Mutations in an antibody Fv modelled against a HigA-family antidote protein

A helical leucine, touched by loops from both antibody chains, marks the site on this target, a bacterial addiction module antidote protein of the HigA family.

Target sequence: MKMYNPPHPGEVLQELYLQPLGLTVTETADALGVSHQILSAIIEGCYSITPDIAMRLSKAFSTNPTVWLGMEQDYDLWQVKQRLDLSEVRVLRDSESEFMASF

Starting Fv: VH: QVQLQQSGPRLVRPSQTLSLTCAISGDSISSLFVSWSWIRQSPSRGLEWLGRTYFISQWVNDYAVSVKSRITVNPDTSRNQFTLQLNSVTPEDTALYYCARNELFYGAFDIWGQGTLVTVSS VL: QSALTQPASVSGSPGQSITISCTGTSSDMGGKYRVSWYQQHPDKAPKVLLYEVSERASGVSSRFSGSKSGNTASLTISGLQAEDQADYHCSSGRLSSSGVFGGGTKLTVL

All structures and outcomes here come from computational prediction, not from an assay. Numbering is sequential along each chain. Antibody residues are labelled heavy or light, and unlabelled residues belong to the target.

Initially, heavy F33, I56 and L104 and light L95 surround target L16, while heavy F105 lies against target P7, V12 and M71. Light CDR3 meets the acidic E11 and E15, and light Y51, E52 and E55 line the target's N-terminus. Each design is built from and compared with the current lead, at first the starting Fv.

Heavy F105→L/light L95→Q leaves a large predicted binding advantage with the current lead. In heavy CDR3, leucine keeps P7 and V12 but no longer reaches M71. In light CDR3, glutamine still touches E11, E15 and L16, although its polar amide may suit L16 poorly. The two effects cannot be separated here.

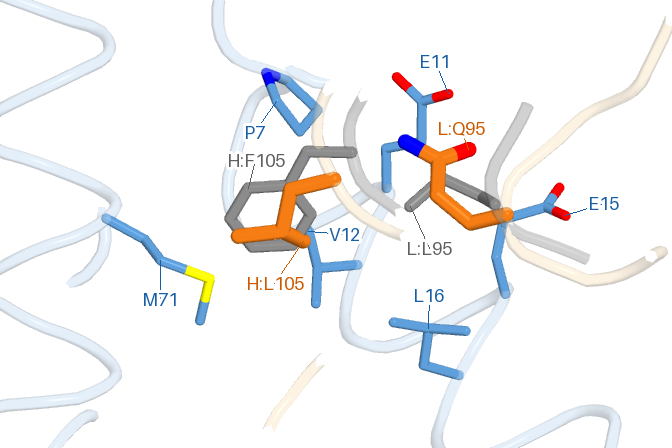
Light L95→Q/heavy F105→L is shown with old side chains in gray, new ones in orange and target residues, including V12, L16 and M71, in blue. The close-ups each come from a single predicted structure, whose polar contacts are dashed; a bond that most other predictions lack is treated as absent in the text.

Predicted affinity falls sharply following heavy L104→Y/light R34→S/light R94→Y/light S96→L. Heavy Y104 loses L16, light Y94 reduces the E11 salt bridge to a hydrogen bond, and light L96 gives up hydrogen bonding to E15. Light S34 loses only a glancing contact with N5. Removing positive charge and polar bonds beside an acidic helix probably contributes.

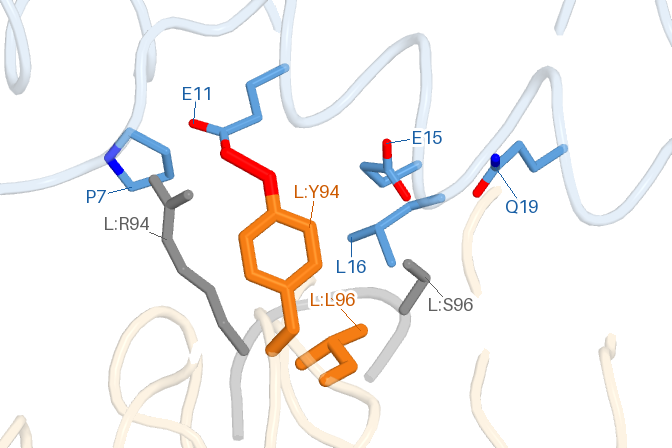
Light R94→Y/light S96→L is shown with target E11, E15 and L16.

Heavy V60→K/light R94→K is expected to bind less well than the current lead. The lysine in heavy CDR2 adds a hydrogen bond to the P20 backbone, but light K94 loses E11, and light S96 loses its backbone bond to E15. Charge alone seems insufficient at light 94, where arginine offers a longer reach and a broader hydrogen-bonding group.

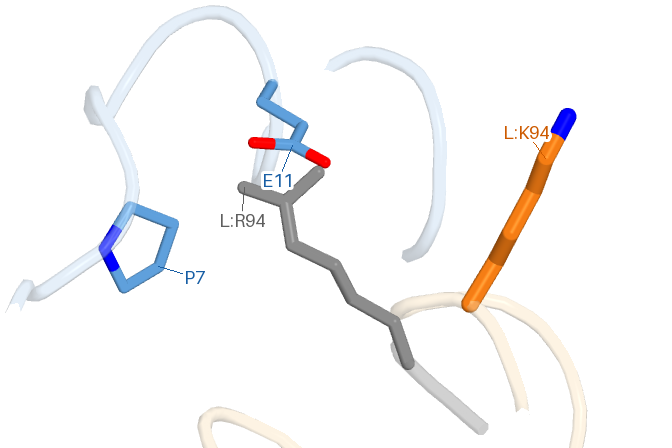
Light R94→K appears beside target P7 and E11.

In the heavy Y106→N/light Y51→E/light L95→F variant, the modelled interaction is greatly weakened. Light E51, in the framework, loses the tyrosine's packing against M1 and its bond to the K2 backbone, and heavy N106 no longer brushes the N-terminus. Light F95 adds P7 and V12, but its bulk may disturb neighbouring light S96, which loses its backbone bond to E15.

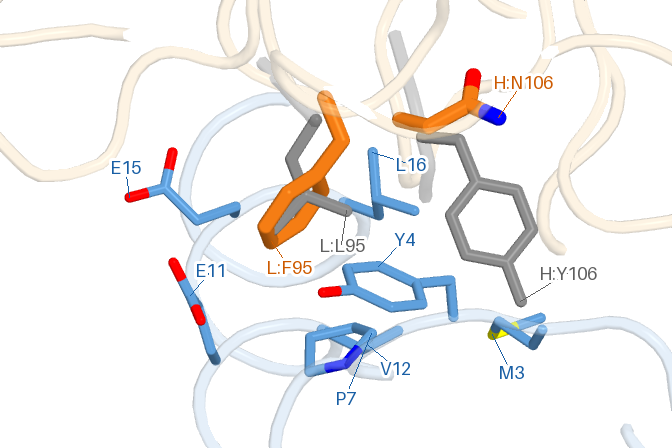
Light L95→F/heavy Y106→N is drawn with target M3, Y4, P7, V12 and E15.

Heavy I29→V/light L95→I weakens predicted binding. Heavy 29 makes no lasting target contact in either form. Light I95 keeps the leucine's partners and adds P7, while the light R94 salt bridge moves from E11 to E15. These contacts do not clearly explain the decline.

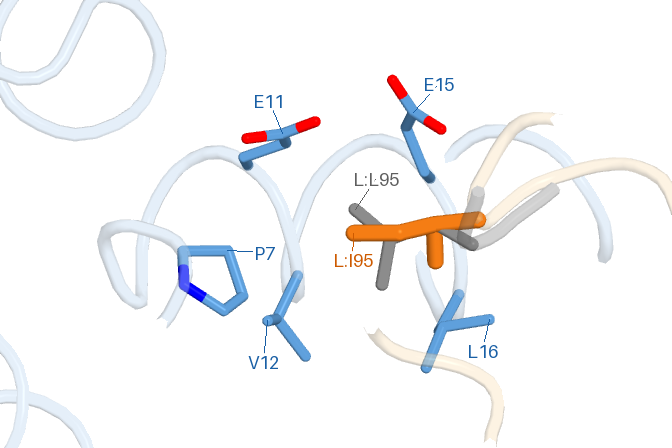
Light L95→I is shown among target P7, E11, V12, E15 and L16.

The heavy L32→F/heavy Y106→R/light E55→I/light L95→Y variant is predicted to bind far less tightly than the current lead. Beforehand, heavy L32 touches V67, light E55 pairs with K2, and light L95 rests on the helix carrying L16. The variant cannot be placed reliably on the target, so its contacts and the cause of the loss are unknown.

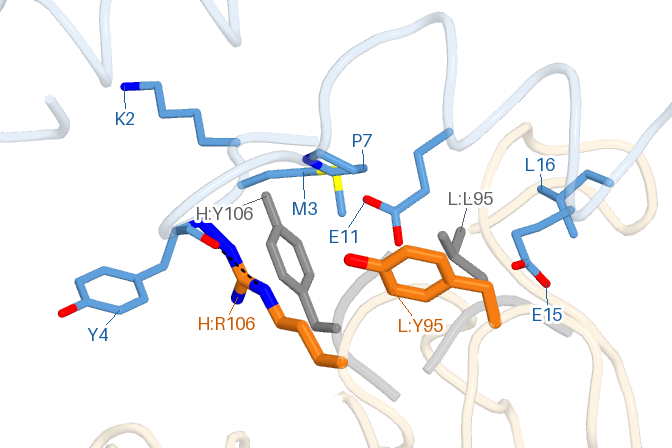
Light L95→Y/heavy Y106→R appears with target K2, Y4, E11, E15 and L16.

Comparing heavy L104→V/heavy Y106→N/light R94→G with the current lead, predicted binding favors the lead. Heavy V104 still touches L16, and heavy N106 only grazes M1. Light G94 cannot form the E11 salt bridge and may loosen its loop, since light L95 leaves L16 and light S96 loses its backbone bond to E15.

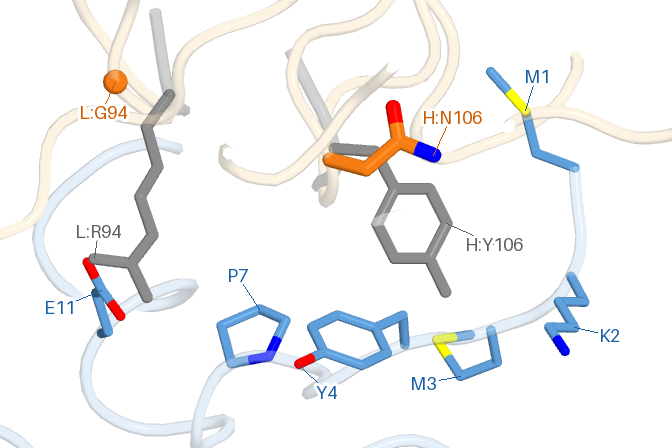
Heavy Y106→N/light R94→G is drawn with target M1, Y4, P7 and E11.

Following heavy F33→Y/light R34→F/light Y51→R/light L95→I, computed affinity drops steeply. The antibody shifts on the target, and heavy Y33 in CDR1 leaves V12, L16 and V67 and hydrogen-bonds to D74. Light R51 loses the tyrosine's hold on M1 and K2. The added hydroxyl may fit poorly in the nonpolar patch, although any of these mutations could drive the shift.

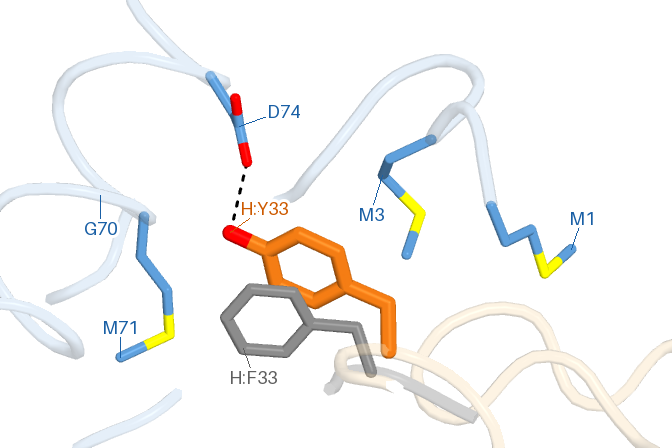
Heavy F33→Y is shown near target M3, M71 and D74, with the old binder laid onto the new pose.

Light E55→Q/light L95→M is expected to bind better than the current lead, and both mutations carry forward. Light M95 adds P7 and V12 to the leucine's contacts, perhaps because its flexible, unbranched chain follows the surface well. Light Q55 keeps Y4 but loses the K2 salt bridge. Meanwhile, light R94 switches to E15, light R34 takes over E11, and light S96 gains a hydrogen bond to Q19. Neither mutation can be credited alone.

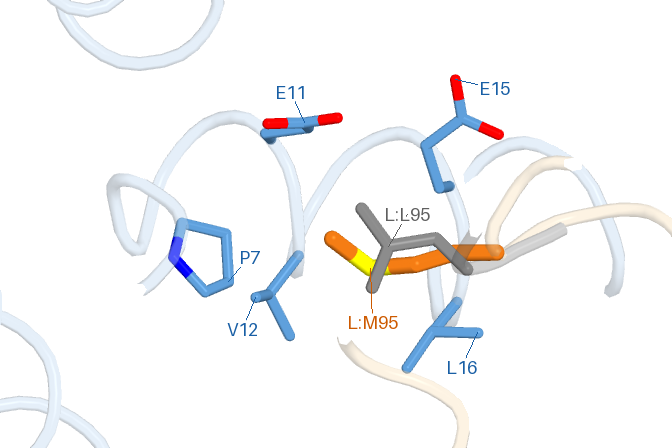
Light L95→M appears among target P7, E11, V12, E15 and L16.

In the heavy L104→Q/light M95→L variant, the predicted interaction is roughly preserved, and the current lead stays. Heavy Q104 still lies against L16, and light L95 touches the same residues as methionine. The bridge from light R34 to E11 and the bond from light S96 to Q19 disappear. Neither these bonds nor methionine appears essential, although the mutations could offset each other.

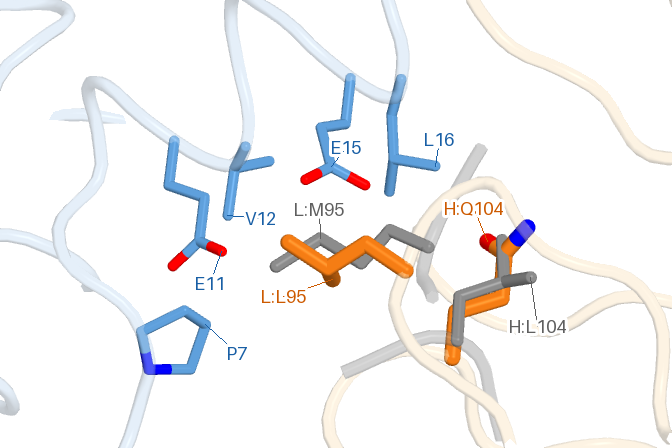
Light M95→L/heavy L104→Q is drawn with target P7, E11, V12, E15 and L16.

Heavy V60→I/heavy A108→Y/light D28→N strengthens predicted binding and becomes the current lead. Heavy I60 keeps P20 with a larger nonpolar side chain, while light 28 remains without a lasting target contact. Heavy CDR3, including position 108, releases M1, and heavy F105 and Y106 gain packing against target M3. A better fit at P20 or M3 may explain the gain, but no mutation is isolated.

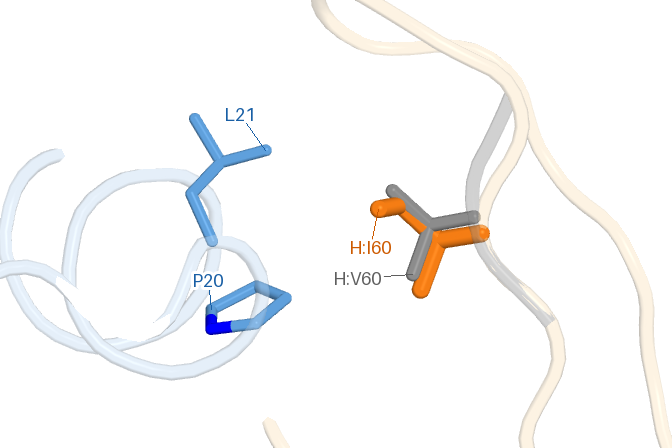
Heavy V60→I is shown beside target P20 and L21.

The modelled complex with heavy F33→P/heavy Y54→D/heavy Y106→W/light S96→N is much less tight than that of the current lead. Heavy P33 loses V12, L16, V67 and M71, plausibly a major cost, and heavy D54 no longer grazes P20. Heavy W106 trades M3 and a bond to the Y4 backbone for N5, P6 and P7. Light N96 bonds to the E15 backbone in place of the serine's hydrogen bonds.

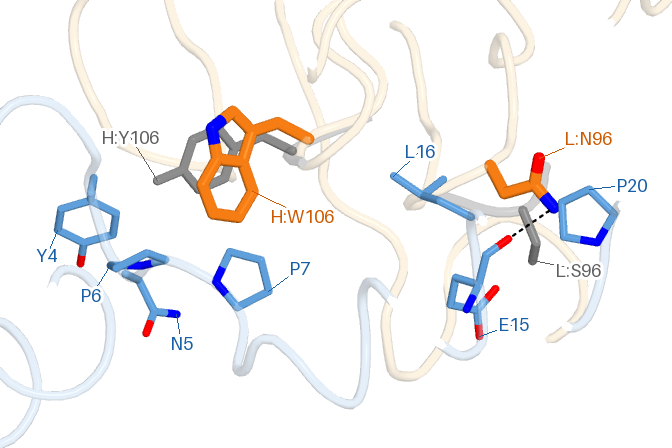
Heavy Y106→W/light S96→N appears with target Y4, N5, P6, P7, E15 and L16.

Against heavy L32→D/heavy F33→Y/light E52→D/light S96→G, the current lead holds the advantage in predicted binding. Heavy D32 loses V67, and heavy Y33 bonds to Y17 but leaves V12, V67 and M71. The shorter light D52 loses a hydrogen bond to N5, and light G96 releases E15. Both nonpolar and polar losses probably matter.

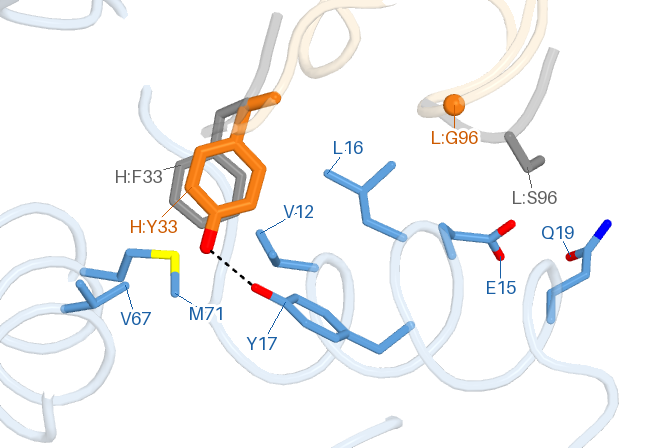
Heavy F33→Y/light S96→G is drawn with target V12, E15, Y17, V67 and M71.

Predicted affinity is about maintained following heavy V34→I/heavy E103→D/heavy F105→L, so the current lead is kept. Heavy 34 and 103 have no lasting target contact before or after. Heavy L105 loses M3 and M71 but retains P7 and V12. This tolerance suggests that light L95→Q was the costlier part of the earlier pair, although the background differs.

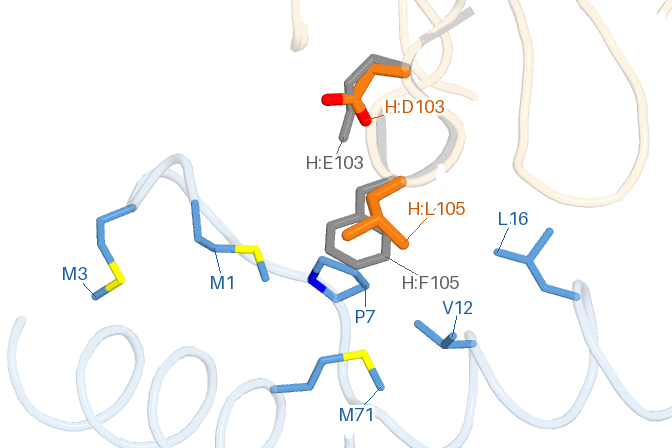
Heavy F105→L/heavy E103→D is shown with target M3, P7, V12 and M71.

Heavy V34→I/heavy S35→G/heavy L104→Q/light S98→P is expected to bind better than the current lead and replaces it. Only heavy Q104 steadily touches the target, keeping the leucine's contact with L16. Elsewhere, heavy F33 gains Y17, heavy Y54 gains L16 and heavy I56 gains L21. Glycine and proline alter backbone preferences, so subtle reshaping of the loops is plausible, but individual contributions are unresolved.

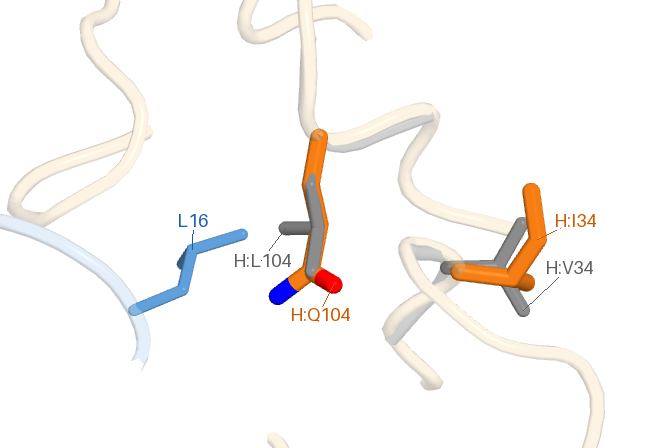
Heavy L104→Q/heavy V34→I appears with target L16.

This design is the best overall, with predicted binding far better than that of the starting Fv. It carries heavy V34→I/S35→G/V60→I/L104→Q/A108→Y and light D28→N/E55→Q/L95→M/S98→P.

Final Fv: VH: QVQLQQSGPRLVRPSQTLSLTCAISGDSISSLFIGWSWIRQSPSRGLEWLGRTYFISQWINDYAVSVKSRITVNPDTSRNQFTLQLNSVTPEDTALYYCARNEQFYGYFDIWGQGTLVTVSS VL: QSALTQPASVSGSPGQSITISCTGTSSNMGGKYRVSWYQQHPDKAPKVLLYEVSQRASGVSSRFSGSKSGNTASLTISGLQAEDQADYHCSSGRMSSPGVFGGGTKLTVL

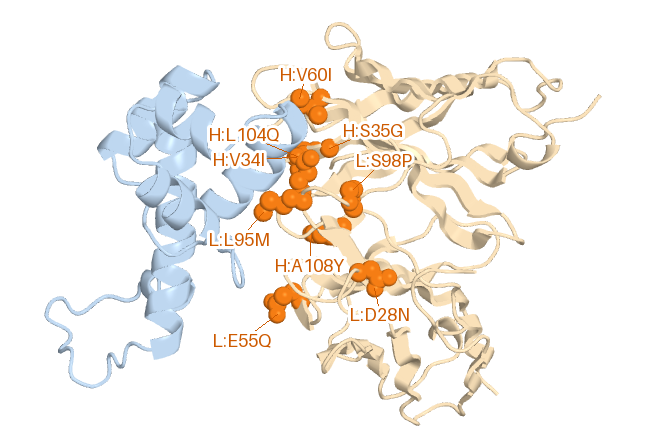
The whole final complex is shown with the target in pale blue, the binder in pale orange and side chains that differ from the start as orange spheres.

The predictions favor a binder that covers the target's nonpolar surface. Phenylalanine at heavy 33 spans V12, Y17, V67 and M71, phenylalanine or leucine at heavy 105 covers P7 and V12, and aliphatic residues at heavy 32, 56 and 60 meet V67, L21 and P20. Methionine or leucine suits light 95, and glutamine or leucine suits heavy 104, both against L16. For the acidic E11 and E15, the favored partners are arginines at light 34 and 94 and a hydrogen-bonding serine at light 96. Heavy Y106 and light E52 hold the stretch from M3 to N5.

The predictions disfavor tyrosine or proline at heavy 33, aromatic, polar or β-branched residues at light 95, and replacement of heavy Y106 or light R34, Y51, R94 or S96. Each of these mutations occurs alongside others, so their individual costs remain inferences.